Designing an antibody Fv against a Paenibacillus HRDC domain-containing protein

The target sequence: TGGSSGRRDRSRVRDLSPSAVNETVFEQLRLIRRELAGREHVPSYIIFNDATLREMSVVCPQTEAEMLRVKGVGEVKYRKYGKPFLEFFQNEM

The starting Fv, with VH and VL each numbered sequentially: VH: EVKLVESGGGLVKPGGSLKLSCAASGFIFAVADMSWVRQTADKRLEWVASIRFTGKTYYSGSVKGRFTISRDIARNILYLQMSSLRSEDTAMYYCARLALGYNWIDYWGQGTLVTVSA VL: DVVVTQTPLSLPVSLGDQASISCRSSQSLLDSNGDNLLEWYLQKPGQSPKLLIYKASNRFSGVPDRFSGSGSGTDFTLKISRVEAEDLGVYYCFQSLHLPLTFGGGTKLEIK

All structures and binding changes here are computed predictions, and none has been confirmed by measurement.

Problem: Trial 1 makes the change VH Y102T, in CDR-H3. What happens to binding?

Solution: Predicted affinity is far lower. VH Tyr102 rests against target Lys83, whereas with threonine the complex has no reliable pose. A short, neutral side chain probably offers that lysine too little.

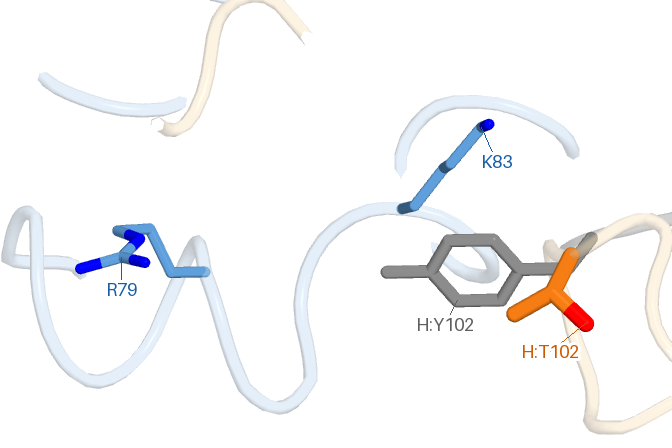
VH Y102T near target Arg79 and Lys83, with the old side chain gray, the new one orange and target residues blue. In every panel, a dashed line is a polar contact in that particular model; only those that persist from model to model count as bonds in the text.

Problem: Trial 2 combines VH G101N + VL D31E, in CDR-H3 and CDR-L1. How does the pair fare?

Solution: It comes out far behind in the prediction. VH Gly101 grazes target Lys83, Pro84 and Glu87, and VL Asp31 grazes Lys83. The variant cannot be placed with confidence. Both side chains grow, so crowding is plausible, but neither can be singled out.

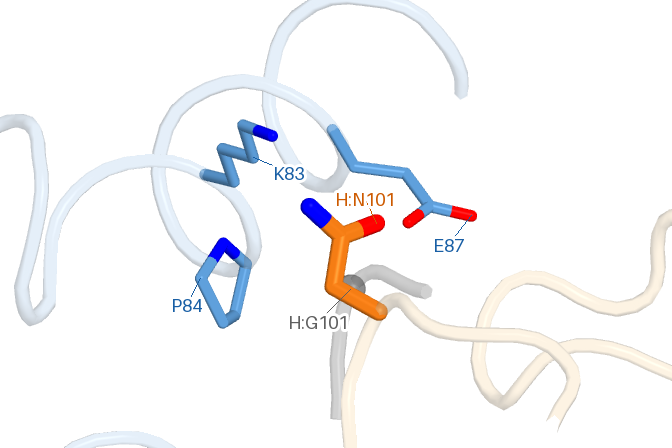
VH G101N with target Lys83, Pro84 and Glu87.

Problem: What does trial 3, VH W104Y + VL N33L, do in those same two loops?

Solution: It is predicted to improve binding and becomes the baseline. VL Leu33 keeps the backbone hydrogen bond that asparagine makes to target Arg79 and adds packing against Tyr78 and Arg79. Leucine suits an aromatic ring and the hydrocarbon stem of an arginine. VH position 104 has no lasting contact either way, so leucine is the likelier contributor, though it is not tested alone.

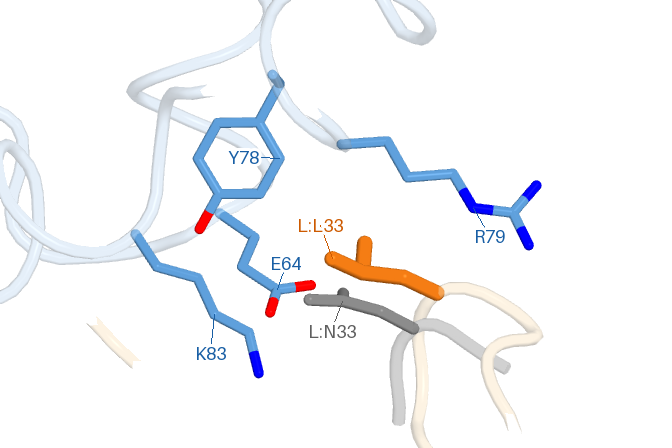
VL N33L with target Glu64, Tyr78, Arg79 and Lys83.

Problem: Trial 4 puts an acid in CDR-L1 with VL L33D. What follows?

Solution: The modelled interaction gets much weaker. Aspartate keeps the backbone bond and forms a salt bridge with target Lys83, but it gives up the leucine's packing and sits near the target's negative Glu64. VL Asp35 also loses its salt bridge to target Arg79. These costs apparently outweigh the new ion pair.

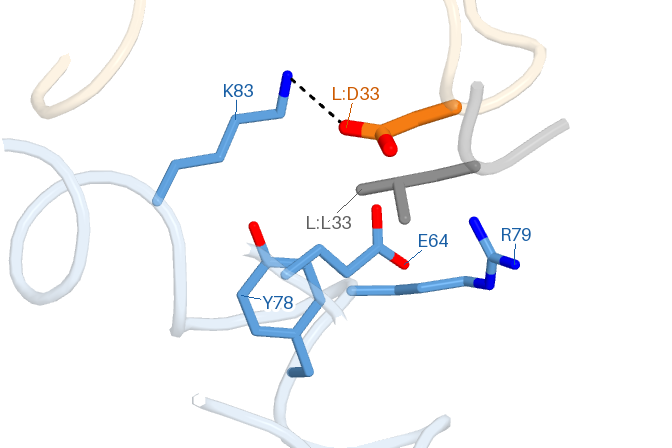
VL L33D with target Glu64, Tyr78, Arg79 and Lys83.

Problem: Trial 5 is VH V31S. How does CDR-H1 respond to serine?

Solution: The predicted loss is large. VH Val31 nestles against Leu31, Ile32 and Glu35 on a target helix, and with serine no dependable pose emerges. A small hydroxyl side chain is presumably a poor cover for this largely hydrophobic patch.

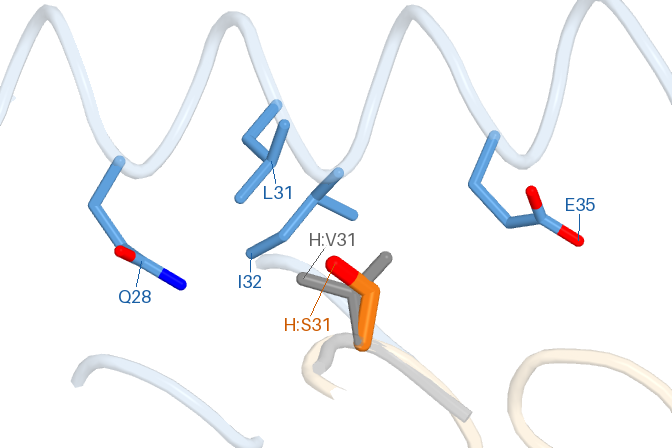
VH V31S overlaid on the earlier pose, with target Gln28, Leu31, Ile32 and Glu35.

Problem: And what of VH I28K, in the same loop, in trial 6?

Solution: It is predicted to impair binding severely. VH Ile28 lies against target Leu31, Arg34 and Glu35, with a backbone hydrogen bond to Glu35. The lysine variant has no trustworthy pose. Lysine might pair with Glu35, but it also brings positive charge toward Arg34 and removes a branched hydrophobic surface, which may explain the result.

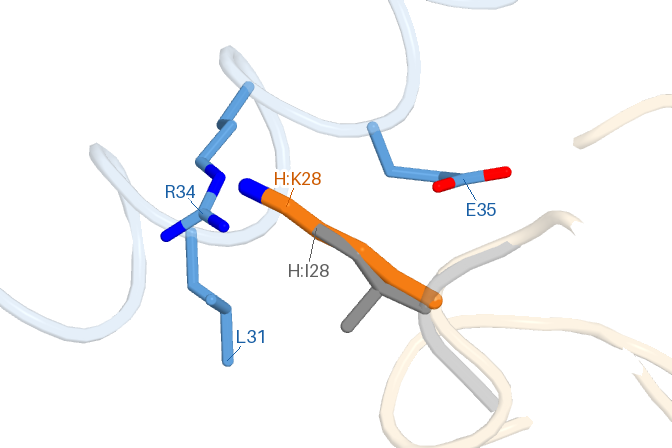
VH I28K overlaid on the earlier pose, with target Leu31, Arg34 and Glu35.

Problem: Trial 7 changes CDR-H2 and CDR-H3 with VH T54N + L98M. Where does it land?

Solution: Far behind the baseline in the prediction. VH Thr54 packs against target Asn91, while asparagine only brushes Glu87 and Phe88. VH Met98 preserves the backbone bond to target Arg39, but VL Leu33 stops packing on Arg79. Lost packing is a likely cause, whichever change produces it.

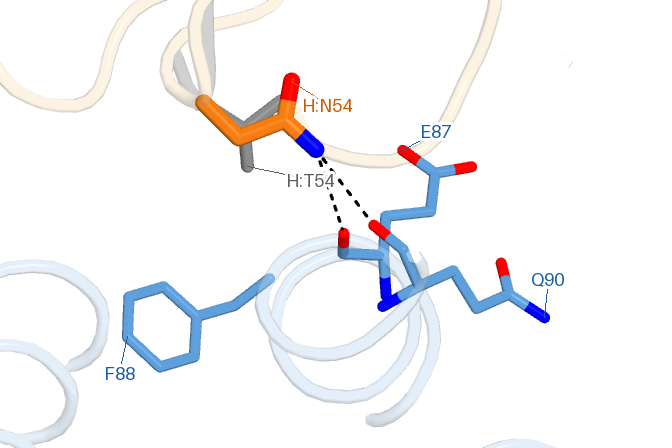
VH T54N with target Glu87, Phe88 and Gln90, the old binder overlaid on the new pose.

Problem: What do the neighbouring CDR-H3 changes VH G101W + Y102R bring in trial 8?

Solution: A large predicted loss. The Fv docks differently, with VH Trp101 against target Ile32, Glu35 and Phe88, and VH Arg102 just reaching Glu35 instead of resting on Lys83. Tryptophan may not fit the glycine's space, and arginine may be repelled by Lys83.

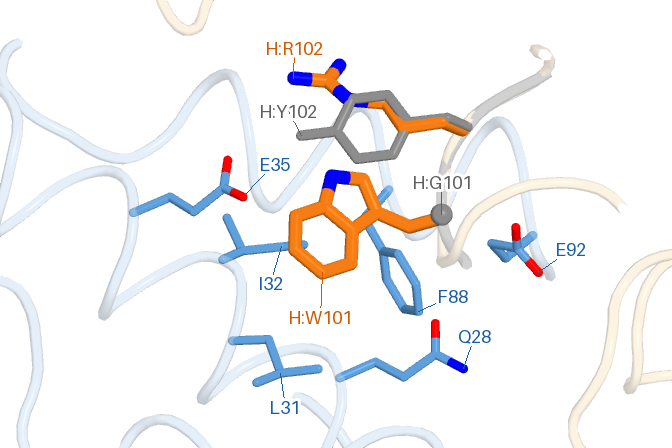
VH G101W + Y102R with target Leu31, Ile32, Glu35 and Phe88, the old binder overlaid on the new pose.

Problem: Trial 9 tries VH Y58D in CDR-H2. What is the effect?

Solution: Predicted affinity is higher, and this design becomes the baseline. Neither tyrosine nor aspartate touches the target consistently, so the contacts do not explain the gain.

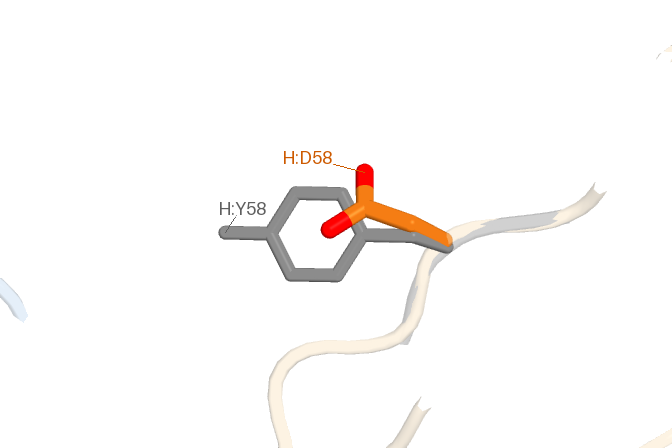
VH Y58D, the old binder overlaid on the new pose, with no target residue close enough to draw.

Problem: How does VH K56R + G101L, in CDR-H2 and CDR-H3, compare in trial 10?

Solution: The modelled interaction is much weaker. VH Arg56 goes beyond the lysine's light touch on target Asn91, packing against it and hydrogen bonding to the backbones of Gln90 and Asn91. But the pose is different, with VH Leu101 over at target Gln28, Leu31 and Ile32. Again, bulk at this position may be incompatible with the original docking.

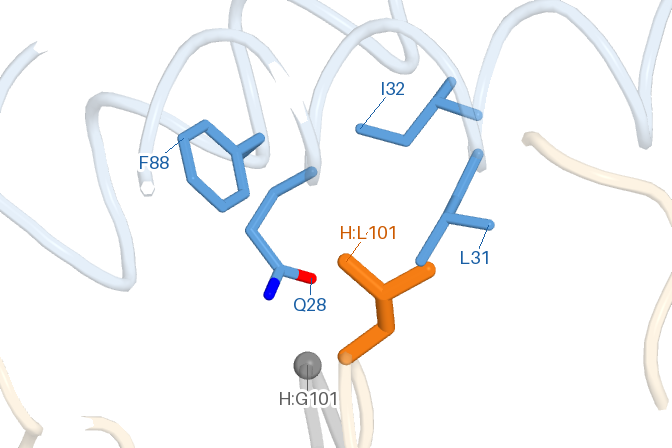
VH G101L with target Gln28, Leu31, Ile32 and Phe88, the old binder overlaid on the new pose.

Problem: Trial 11 pairs VH T54V + G101A. What do these small side chains do?

Solution: Predicted affinity is about level, and the baseline stays. VH Val54, shaped like threonine, keeps the packing on target Asn91 and Glu92. VH Ala101 settles against target Lys83 and Pro84, and VL Leu33 also reaches Lys83. However, VH Arg52 leaves target Glu87 and VL Asp31 loses a salt bridge to Lys83, so gains and losses may cancel.

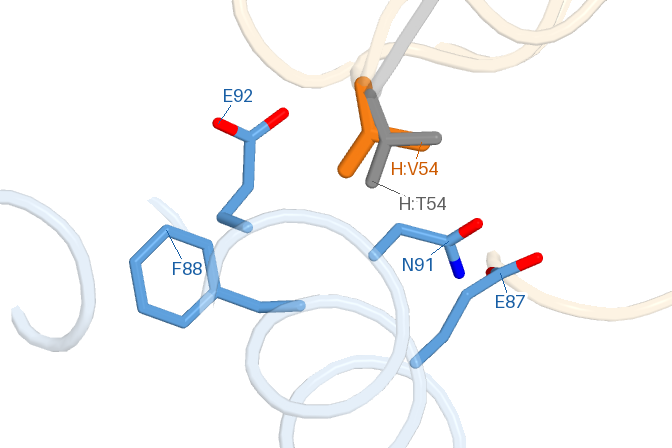
VH T54V with target Glu87, Phe88, Asn91 and Glu92.

Problem: What happens with VH T54W + VL L33K in trial 12?

Solution: Binding is predicted to be greatly impaired. VH Trp54 covers target Glu87, Asn91 and Glu92 and hydrogen bonds to Asn91. VL Lys33 pairs with target Glu64 but no longer packs on Arg79, and VH Gly101 gains a backbone bond to Lys83. Meanwhile three links break: VH Arg52 to target Glu87, VL Asp31 to Lys83, and VL Gly34 to Arg79. The new contacts seem not to repay that disruption.

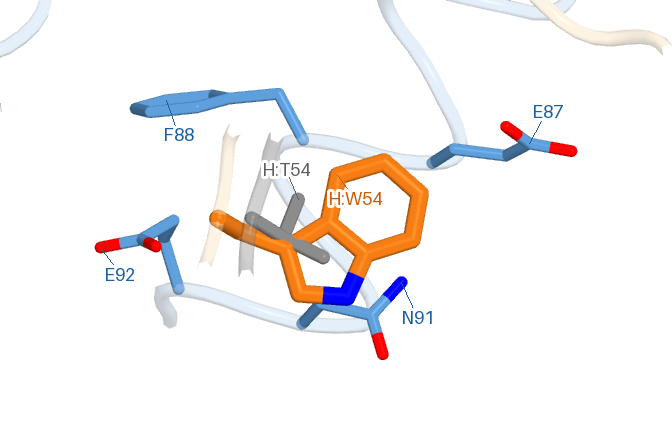
VH T54W with target Glu87, Phe88, Asn91 and Glu92.

Problem: Trial 13 alters CDR-H1 with VH F27L + D33T. What results?

Solution: The variant comes out far behind in the prediction. Threonine removes the like-charge pairing of VH Asp33 with target Glu87 and only skims Glu92, while VH Leu27 loses the phenylalanine's faint contact with Glu35. The pose shifts, and VH Ile28 loses its packing on target Leu31 and Arg34 and its backbone bond to Glu35. One or both original residues may hold this loop in place.

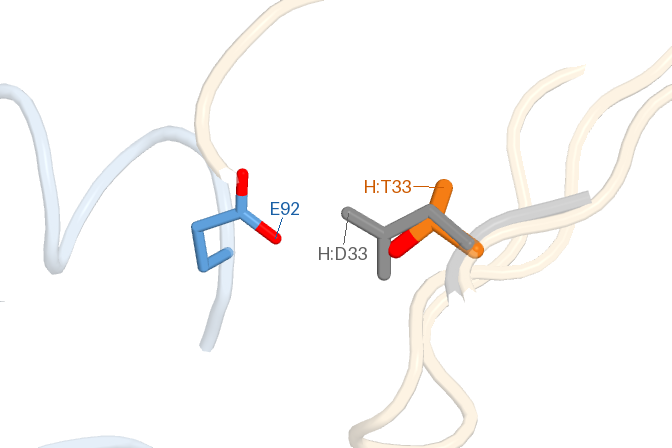
VH D33T with target Glu92, the old binder overlaid on the new pose.

Problem: How does trial 14, VH T54V + Y102D, turn out?

Solution: It brings a predicted gain and becomes the baseline. VH Asp102 replaces the tyrosine's packing on target Lys83 with a salt bridge, which the threonine of trial 1 could not offer. VH Val54 packs on target Glu87 and Asn91, leaving Glu92, and VL Lys55 now lies near the like-charged Lys83. The salt bridge is a plausible source of the gain, but neither change is isolated.

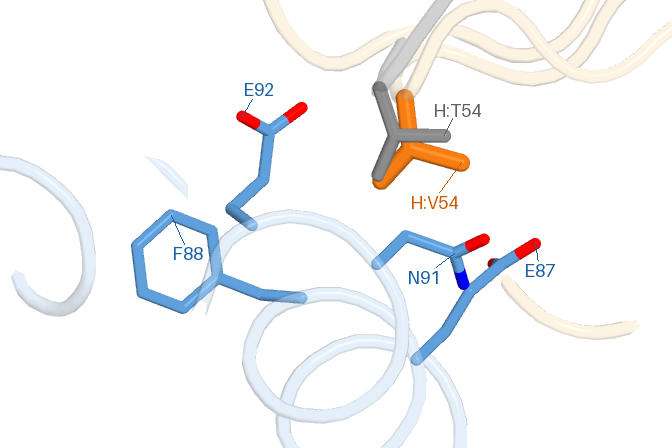
VH T54V with target Glu87, Phe88, Asn91 and Glu92.

Problem: Trial 15 makes VH A32G + VL L33W, in CDR-H1 and CDR-L1. What is the verdict?

Solution: Predicted affinity is lower. VL Trp33 spreads over target Tyr78, Gly82, Lys83 and Leu86 but gives up both the packing and the backbone bond with Arg79. VH position 32 grazes target Arg39 either way. VH Val54 and Asp102 gain packing and VH Asp33 moves clear of target Glu87, yet VH Ile28 leaves target Leu31 and VH Phe53 leaves Pro84. The larger ring or the more flexible glycine may unsettle the fit.

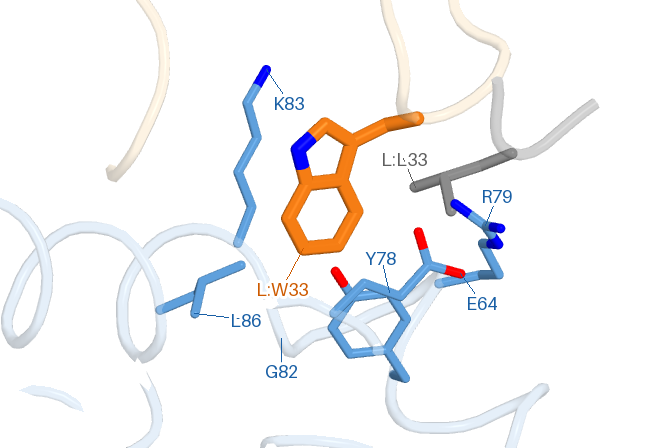
VL L33W with target Tyr78, Arg79, Gly82, Lys83 and Leu86.

Problem: What does VH A99D + VL D35E, in CDR-H3 and CDR-L1, do in trial 16?

Solution: The modelled interaction is essentially unchanged, so the baseline stands. VH Asp99, like alanine, hardly reaches target Arg39 and forms no salt bridge. VL Glu35 keeps the aspartate's packing and salt bridge with target Arg79, though VL Gly34 loses its backbone bond there.

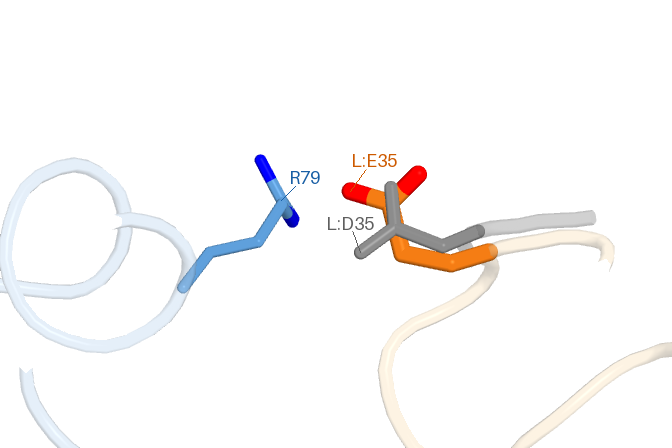
VL D35E with target Arg79.

The best design is that of trial 14, carrying VH T54V + Y58D + Y102D + W104Y and VL N33L. It comes out far ahead of the start in the prediction, with a confidently modelled interface.

Its sequence: VH: EVKLVESGGGLVKPGGSLKLSCAASGFIFAVADMSWVRQTADKRLEWVASIRFVGKTDYSGSVKGRFTISRDIARNILYLQMSSLRSEDTAMYYCARLALGDNYIDYWGQGTLVTVSA VL: DVVVTQTPLSLPVSLGDQASISCRSSQSLLDSLGDNLLEWYLQKPGQSPKLLIYKASNRFSGVPDRFSGSGSGTDFTLKISRVEAEDLGVYYCFQSLHLPLTFGGGTKLEIK

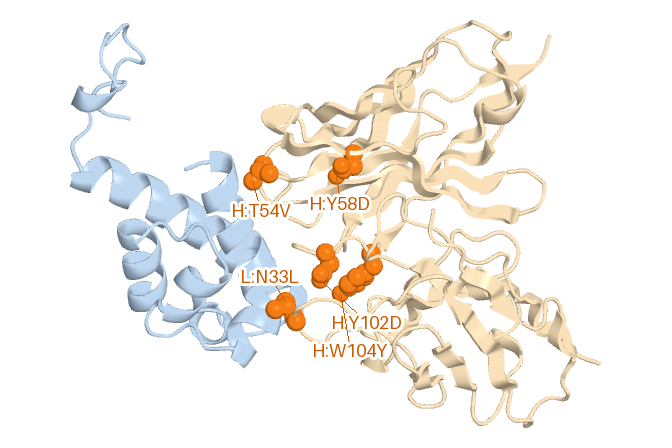
The final complex, with the target pale blue, the binder pale orange and the side chains that differ from the start as orange spheres.

What, then, does this target want? The predictions favor branched hydrophobic side chains at VH 28 and 31, covering the helix around target Leu31, Ile32 and Glu35. VH Phe53 and Leu100 extend that cover to target Leu36, Pro84 and Phe88, though neither is varied here. At VL 33 they favor leucine against target Tyr78 and Arg79, with the backbone bond intact, and at VH 54 a compact valine or threonine beside target Asn91.

Around this packing, the favored design matches charges: VH Asp102 and VL Asp31 with target Lys83, an acid at VL 35 with Arg79, VH Asp106 with Arg39, and VH Arg97 with Glu35. Aspartate is also favored at VH 58, for no visible reason.

The predictions argue against serine at VH 31, lysine at VH 28, threonine at VH 102 and aspartate at VL 33. From paired changes, they also suggest avoiding anything larger than alanine at VH 101, and lysine or tryptophan at VL 33. New contacts generally bring no predicted benefit here when they displace the existing ones.